# Walking a minibinder across a GCN5-related N-acetyltransferase

The most distinctive residue of this site is a glutamate on a target helix, a negative charge beside a greasy patch of leucine and phenylalanine. The target is a GCN5-related N-acetyltransferase from Catenulispora, a member of a family that moves acetyl groups from acetyl-CoA onto other molecules.

Target sequence: MRTARPGDLYRIAELESQLFGHLGFSHSALLQLYGTSGEAWLVAEDLEGVWGYALTTRAMDDPRVGWILALGVHSERRGEHIGRALLDESIVELRSRDMDTIKLTVEPGNLAAYALYIQAGFQDTGQIKEGDIGDGMPRKILTLLLPTVLAASQPEEPADEQHEEQVPEDIAGISLDFQDRFPRA

Starting binder sequence: SLDELYEALAKIYIKMKQGDDEVDEDDVEEVFELLEEYTEKYPDNEFIRKLKRYYDETKYDYEDEIDWLRDVVDSRIDDIVDNYFWYAR

Structure prediction before any mutation:
């Protein structure tokens, strides 16, 4: 994970085109936006190149409010935690620039993004942004309030291993099948 | 792909965290129908195999399928989102 450079903008435009088609930000649009807020943008890079990005900006009317404009991961790189890492590092980056409130928009039907943001502590207050990005899908506004103390509040790790003390019964295991074990109610 | 199953599970997570709606028997039925279909369609899928193992190991720890499903979603939301998310704007 690193901050974006002007040399990344062609690759980011390529990813935007793959993810949003002609509704994606062009290189020229990204270049203009980079001039206003691009120093806070992040890319996910490995030895083969850039595979994800986070575009952010500061609110003009309140310098303590930041916006996440877009978050994208190449479709072949899902399952590597890149989306969550970009989100978490963007929050850190915006916090380091004295923002204490982070906002974003999300379409209601993008349940993966919605779940990601809720898990990260964003709250849905019912606020709806008028209009859309050209896809006919209106957006909700989600808000994250950052604590003033040391940013020590982390998303609770989803403790998928922590249910209770082990229930020791020998597991019948392999003979069980979803078809046999999930009766219809 | 498993996107329809991930979508159903993400809906349940959002219900649980928003607090206004309850996970109900319709949610359970939708998920189990998808699980039955996808077990046949994708027999080597690692998420399905992990979920089947979890069911086999833990089903007797829960009062009903709703409670089991809530724990599945809460404990596996990272995997669900990670495999389903690739963009937002």
């Amino acid at each position: 994970m690193r901050t974006a450079r002007p040399g990344d903008l062609y690759r980011i435009a390529e990813l935007e085109s793959q993810l949003f088609g002609h509704l994606g930000f062009s290189h020229s649009a990204l270049l203009q936006l980079y001039g206003t807020s691009g120093e806070a943008w992040l890319v996910a890079e490995d030895l083969e190149g850039v595979w994800g990005y986070a575009l952010t900006t500061r609110a003009m009317d309140d310098p303590r409010v930041g916006w996440i404009l877009a978050l994208g991961v190449h479709s072949e790189r899902r399952g590597e935690h890149i989306g969550r890492a970009l989100l978490d590092e963007s929050i850190v980056e915006l916090r380091s620039r004295d923002m204490d409130t982070i906002k974003l928009t999300v379409e209601p039907g993008n349940l993966a993004a919605y779940a990601l943001y809720i898990q990260a502590g964003f709250q849905d207050t019912g606020q709806i942004k008028e209009g859309d990005i050209g896809d006919g899908m209106p957006r909700k506004i989600l808000t994250l309030l950052l604590p003033t103390v040391l940013a020590a509040s982390q998303p609770e790790e989803p403790a998928d291993e922590q249910h209770e003390e082990q229930v020791p019964e020998d597991i019948a295991g392999i003979s069980l099948d979803f078809q046999d074990r999930f009766p219809r109610a | 792909s498993l996107d329809e199953l991930y979508e159903a599970l993400a809906k349940i997570y959002i219900k649980m965290k928003q607090g206004d709606d309850e996970v109900d028997e319709d949610d359970v039925e939708e998920v189990f129908e998808l699980l039955e279909e996808y077990t046949e369609k994708y027999p080597d899928n690692e998420f399905i195999r992990k979920l089947k193992r979890y069911y086999d190991e833990t089903k007797y720890d829960y009062e009903d399928e709703i409670d089991w499903l809530r724990d599945v979603v809460d404990s596996r939301i990272d995997d669900i989102v990670d495999n389903y998310f690739w963009y937002a704007r």

That glutamate was E16 of the target. In the starting model, the binder's R89 paired with it through opposite charges and also lay against the target's F20, F25 and A70. R89 sat in the binder's C-terminal segment, where W86 and A88 made backbone-to-backbone hydrogen bonds with the target's V73 and L71. Nearby, the binder's F85 filled a nonpolar pocket lined by L71, V73, A112, A113 and L116. Helix 1 of the binder covered the target's L111 to Q119 helix, and helix 3 reached the target's tail around F178 to F182.

Every effect on binding given here is a computed judgment, drawn from how a structure prediction model rated the interface; the structures are computed too, and nothing was measured. Each candidate was compared with the parent, meaning the best design up to that point.

1. The first candidate carried two substitutions, E to R at position 36 and W to D at position 86. E36, on helix 2 of the binder, came only marginally near the target's F178. W86 lay against the target's S75 and R78, while its backbone paired with V73. The predicted effect was positive, and both changes were carried forward. D86 kept the backbone pairing, formed a salt bridge with the target's R78 and touched L19. R36 met the target's Q179, although it sat close to the like-charged R181. The new acid facing R78 probably contributed, but the two changes were not separated.

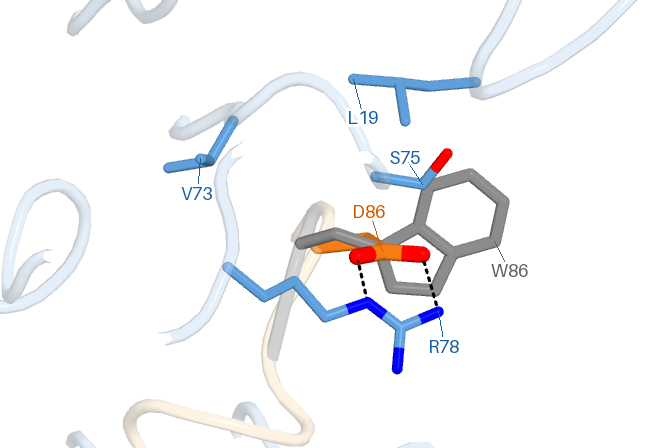
Close-up of W86D with the target's L19, V73, S75 and R78; the old side chain is gray, the new one orange and the target's residues blue. The close-ups each come from a single predicted structure, whose polar contacts are dashed; some don't hold up in repeat predictions, and the text doesn't count them.

2. Next came K to I at position 52, on helix 3 of the binder, where the lysine lay along the target's L176 and F178. The predicted effect was neutral, so the parent stayed as it was. I52 still met F178, as a nonpolar side chain plausibly would. Elsewhere, the binder's E29 and K59 lost salt bridges with the target's R181 and D180, and the contacts do not show why that carried no predicted cost.

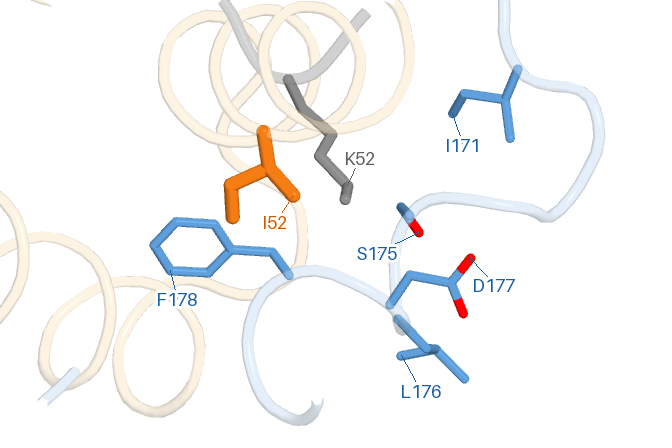
Close-up of K52I with the target's I171, S175, L176, D177 and F178.

3. The substitution here was D to Y at position 78, on helix 4 of the binder, where the aspartate hydrogen-bonded to the target's Q119. It was expected to hurt, and the parent was kept. Y78 hydrogen-bonded to the target's H81 and also lay against R84 and Q119, so it gained local contact rather than losing it. The whole binder shifted, however, and its L35 moved from the target's F178 to F182. The contacts alone do not explain the predicted loss.

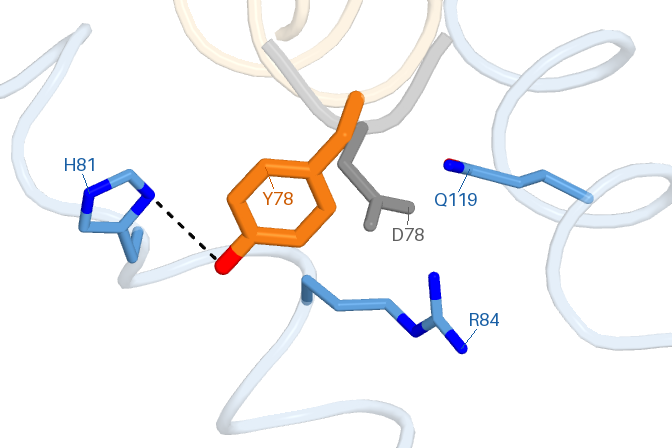
Close-up of D78Y with the target's H81, R84 and Q119.

4. Position 65, also on helix 4, changed from E to L. The glutamate had formed a salt bridge with the target's R181. The predicted effect was negative, and the change was dropped. L65 had no lasting contact with the target, the pose moved, and the binder's E29 and F32 let go of R181 as well. A likely reason is that leucine has no charge with which to answer an arginine.

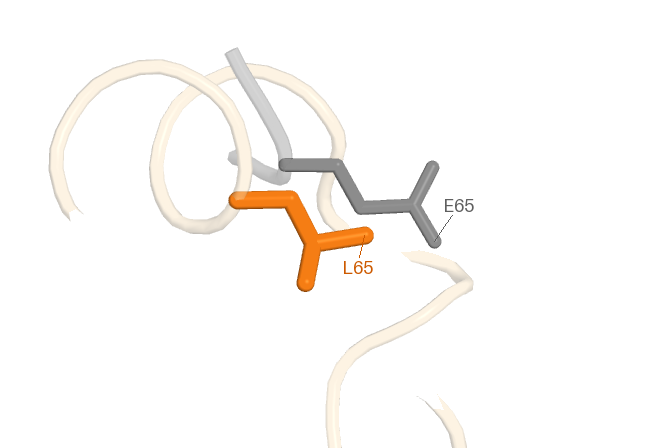
Close-up of E65L, with the old binder laid onto the new pose; no target residue is close enough to be drawn.

5. In this candidate, Y became K at position 87, in the C-terminal segment. The tyrosine rested on the target's L19 and F20, and its backbone hydrogen-bonded to N110. The substitution was expected to help, and K87 entered the parent. The lysine made the same contacts as the tyrosine, in a somewhat shifted pose, so the listed contacts do not account for the gain.

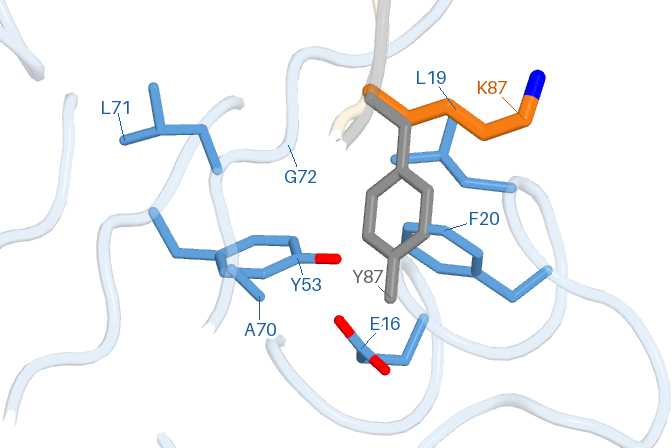
Close-up of Y87K with the target's E16, L19, F20, Y53, A70, L71 and G72.

6. Two substitutions came together, I to K at position 14 and V to F at position 28. I14, on helix 1 of the binder, was buried against the target's L111, Y114 and A115; V28, on helix 2, was only marginally near R181. The predicted effect was strongly negative, and neither change was kept. K14 reached the backbone of the target's P108 but lost A115 and came near the like-charged K140, while F28 found no steady partner. The binder's E7 and Y84 also left L111, and E65 lost its salt bridge with R181. A charged side chain is probably a poor fit for this largely nonpolar spot, though the pair was not separated.

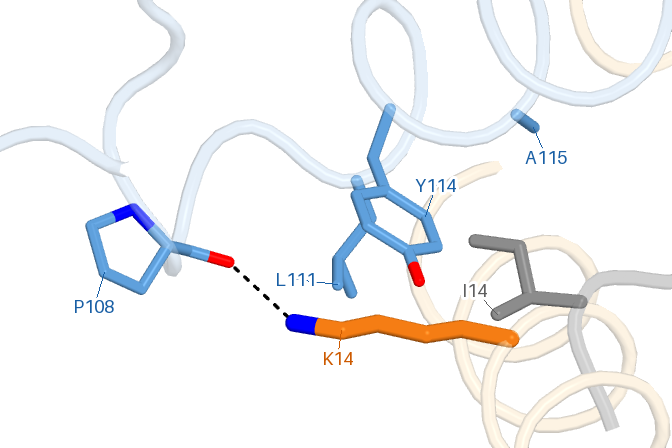
Close-up of I14K with the target's P108, L111, Y114 and A115.

7. Here K became H at position 87 and R became Y at position 89. K87 covered the target's L19 and F20. R89 held E16 by a salt bridge, lay among F20, F25, A70 and I133, and hydrogen-bonded to the backbone of L23, while its own backbone bonded to R139. Together the changes were expected to hurt, and the parent stood. H87 reproduced the lysine's contacts. Y89 kept a hydrogen bond to E16 but lost the salt bridge and the link to R139. Losing the positive charge opposite E16 is a plausible cause, although histidine was not tested alone.

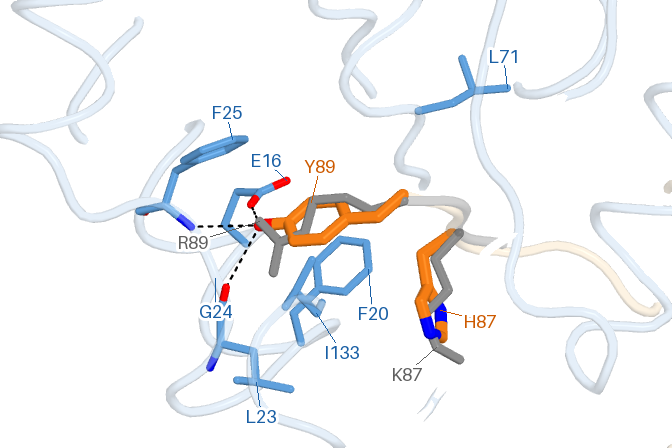
Close-up of R89Y and K87H with the target's E16, F20, L23, G24, F25, L71 and I133.

8. D to Y at position 78 returned, this time with Y to L at position 84. D78 hydrogen-bonded to the target's Q119, and Y84 lay over L111 and A112. The predicted effect was positive, and both substitutions joined the parent. Y78 now sat against the target's H81 and R84. L84 kept A112 and gained a backbone hydrogen bond to R78, while the binder's T39 and E40 reached P183. Since Y78 alone had been expected to hurt in an earlier parent, the smaller residue at 84 may have made the difference, but L84 was never tried by itself.

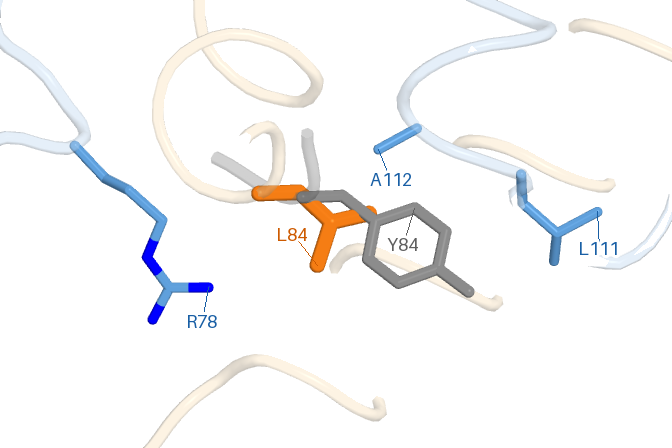
Close-up of Y84L with the target's R78, L111 and A112.

9. Both substitutions in this candidate introduced tyrosine on helix 4, D to Y at position 71 and N to Y at position 83. D71 came only loosely near the target's Q162, and N83 was at the fringe of R78 and G79. The predicted effect was negative, and the parent was retained. Y71 made no steady contact. The backbone of Y83 bonded to R78, but the same kind of bond from L84 disappeared, as did hydrogen bonds from the binder's D86 to S75 and from E65 to the backbone of Q179. A bulky tyrosine may have disturbed this close-fitting stretch, though which one mattered was unclear.

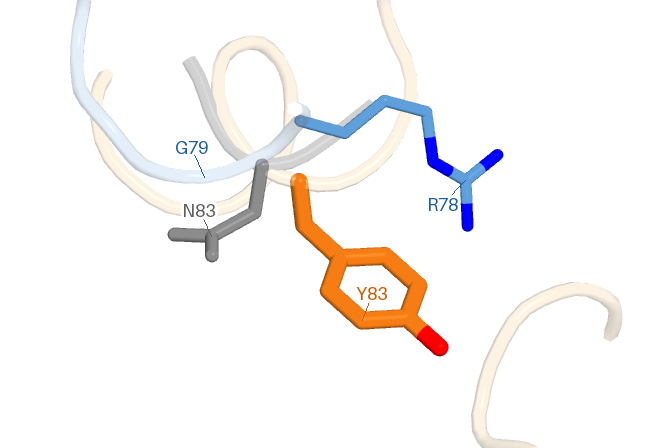
Close-up of N83Y with the target's R78 and G79.

10. N to Y at position 83 was paired with K to G at position 87. N83 skirted the target's R78 and G79, while K87 covered L19 and F20. This pair was also expected to hurt, and neither change was adopted. Y83 again bonded to R78 through its backbone, at the expense of L84's bond. G87 kept its backbone hydrogen bond to N110 but, lacking a side chain, left L19 and F20. The binder's Y55 and E65 lost their hydrogen bonds to the backbone of Q179. Either change could have been responsible.

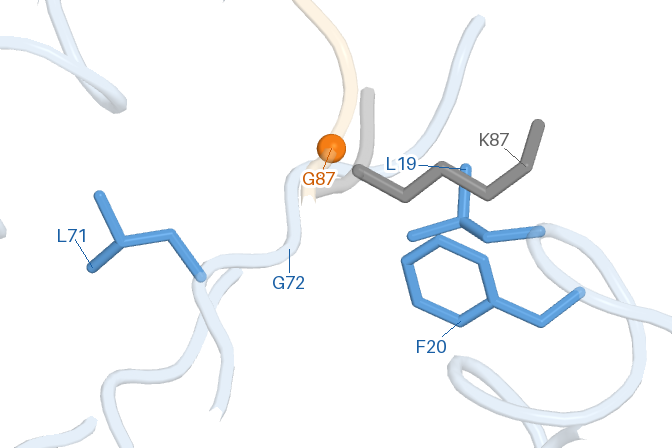
Close-up of K87G with the target's L19, F20, L71 and G72.

11. F became R at position 85, and R became Y at position 89. F85 filled the pocket formed by the target's L71, V73, G83, A112, A113 and L116; R89 held E16. The predicted effect was strongly negative, and the parent remained. R85 left the pocket and came only loosely near R78, while Y89 kept just E16, F20 and A70. A charged side chain is unlikely to suit a nonpolar pocket, and the lost charge at 89 may have added to the harm.

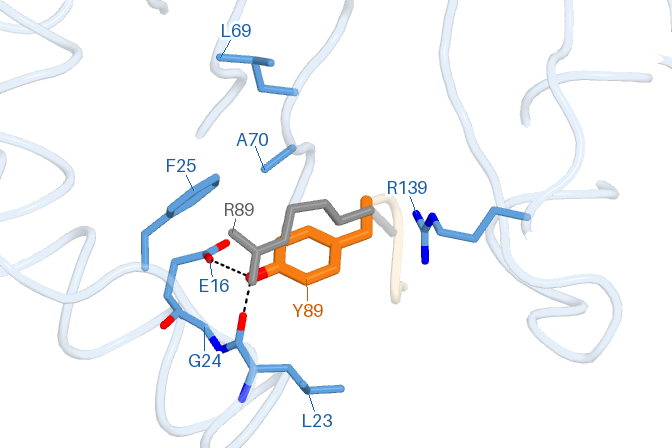
Close-up of R89Y with the target's E16, L23, G24, F25, L69, A70 and R139.

12. K to G at position 87 was then tried alone, removing the side chain that lay over the target's L19 and F20. The predicted effect was neutral, and the parent kept its lysine. G87 retained the backbone hydrogen bond to N110, which may be the more useful part of this position. The result also suggests that N83Y caused most of the predicted harm when the two were combined.

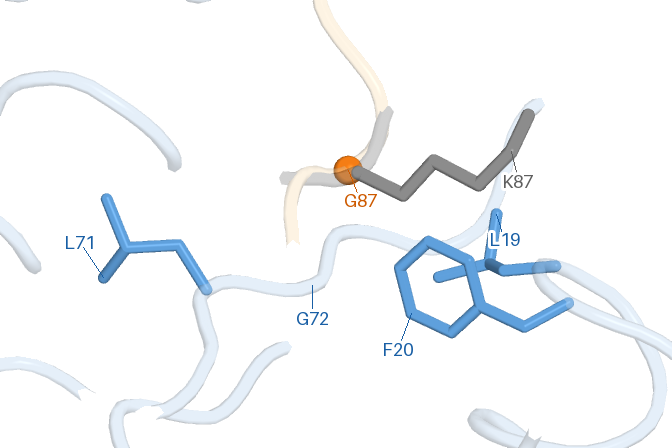
Close-up of K87G, tried alone, with the target's L19, F20, L71 and G72.

13. This candidate combined I to T at position 14 with F to Q at position 85. I14 covered the target's L111, Y114 and A115, and F85 occupied its nonpolar pocket. The pair was expected to hurt badly, and the parent was unchanged. T14 kept only Y114, and Q85 only L116. New contacts from the binder's A10 and K11 to L111, and from Q18 to Y114, did not make up for this. Smaller or more polar side chains probably fill these nonpolar surfaces poorly, but the two losses cannot be weighed separately.

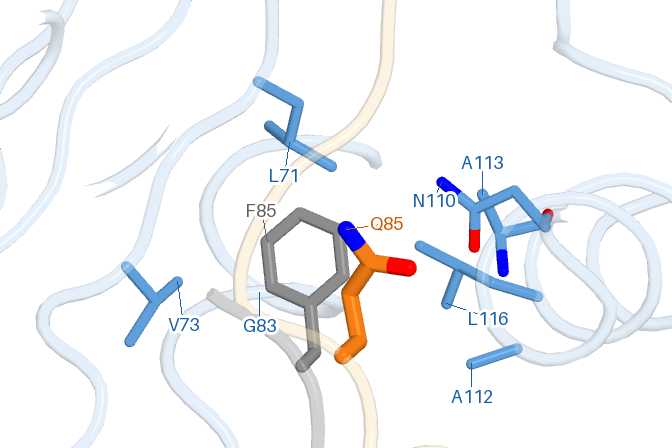
Close-up of F85Q with the target's L71, V73, G83, N110, A112, A113 and L116.

14. K to L at position 17 came with D to Y at position 64. K17, on helix 1, lay against the target's I118; D64, in a loop, was just within reach of I174 and F178. The predicted effect was negative, and both were set aside. L17 still met I118, while Y64 had no steady contact. The pose shifted, and I14 lost A115, K52 lost F182 and Y55 lost its bond to the backbone of Q179. Nothing at the two changed positions clearly explains the result.

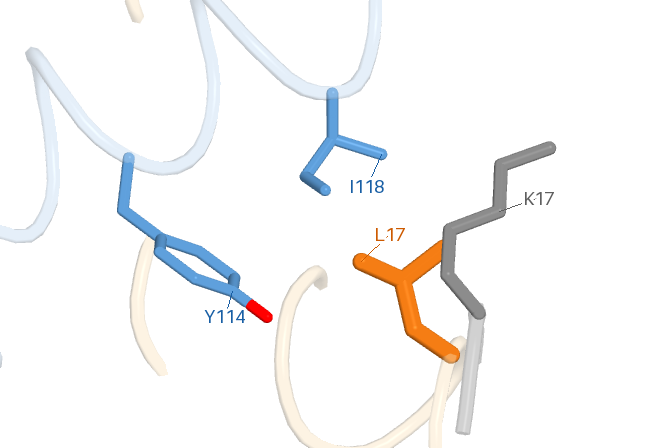
Close-up of K17L with the target's Y114 and I118.

15. The last substitution was D to N at position 71, where the aspartate was only loosely near the target's Q162. The predicted effect was neutral, and the parent was left alone. N71 made no steady contact. The backbone of the binder's N83 gained a bond to R78, while R36 lost P183 and D86 lost S75. A position so marginal to the interface probably has little influence.

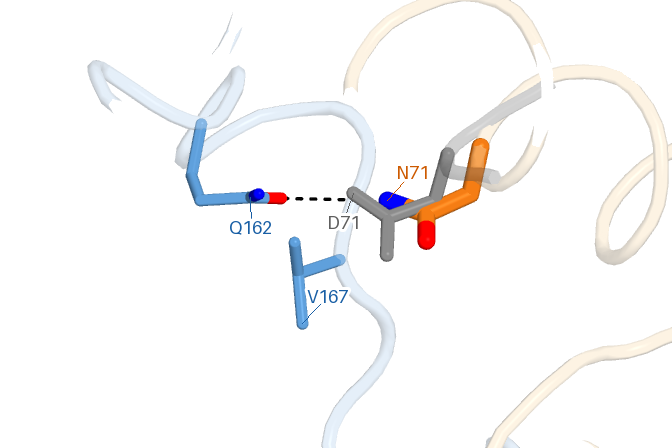
Close-up of D71N with the target's Q162 and V167.

The overall best was therefore the eighth candidate, which carried E36R, W86D, Y87K, D78Y and Y84L. Its predicted improvement over the starting design was large, and its modelled interface was confident.

Final binder sequence: SLDELYEALAKIYIKMKQGDDEVDEDDVEEVFELLREYTEKYPDNEFIRKLKRYYDETKYDYEDEIDWLRDVVDSRIYDIVDNLFDKAR

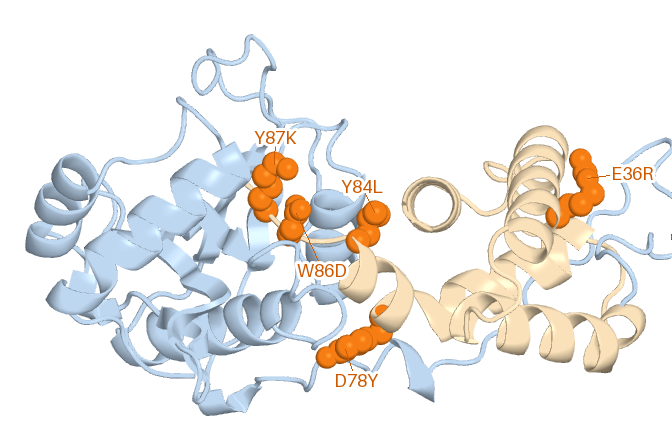
The whole final complex, with the target pale blue, the binder pale orange and the side chains that differ from the start shown as orange spheres.

What the predictions favor for this target is a nonpolar core framed by well-placed charges. Position 85 appears to need a large aromatic side chain for the pocket around L71, V73 and L116, and position 14 a nonpolar one against L111, Y114 and A115. Polar or charged replacements at both accompanied the heaviest predicted losses, though always alongside another change. Position 65 calls for an acid facing R181, the clearest of these lessons because it was tested alone. Position 89 favors arginine facing E16, and position 86 an acid facing R78, though neither was isolated. Position 84 seems to suit leucine when 78 is tyrosine. Position 87 is forgiving: lysine was preferred to tyrosine, yet glycine was as good as lysine. Positions 52 and 71 also tolerated change. Tyrosine at 83 is best avoided, as is any swap that puts charge into the nonpolar pocket or removes it from opposite E16 or R181.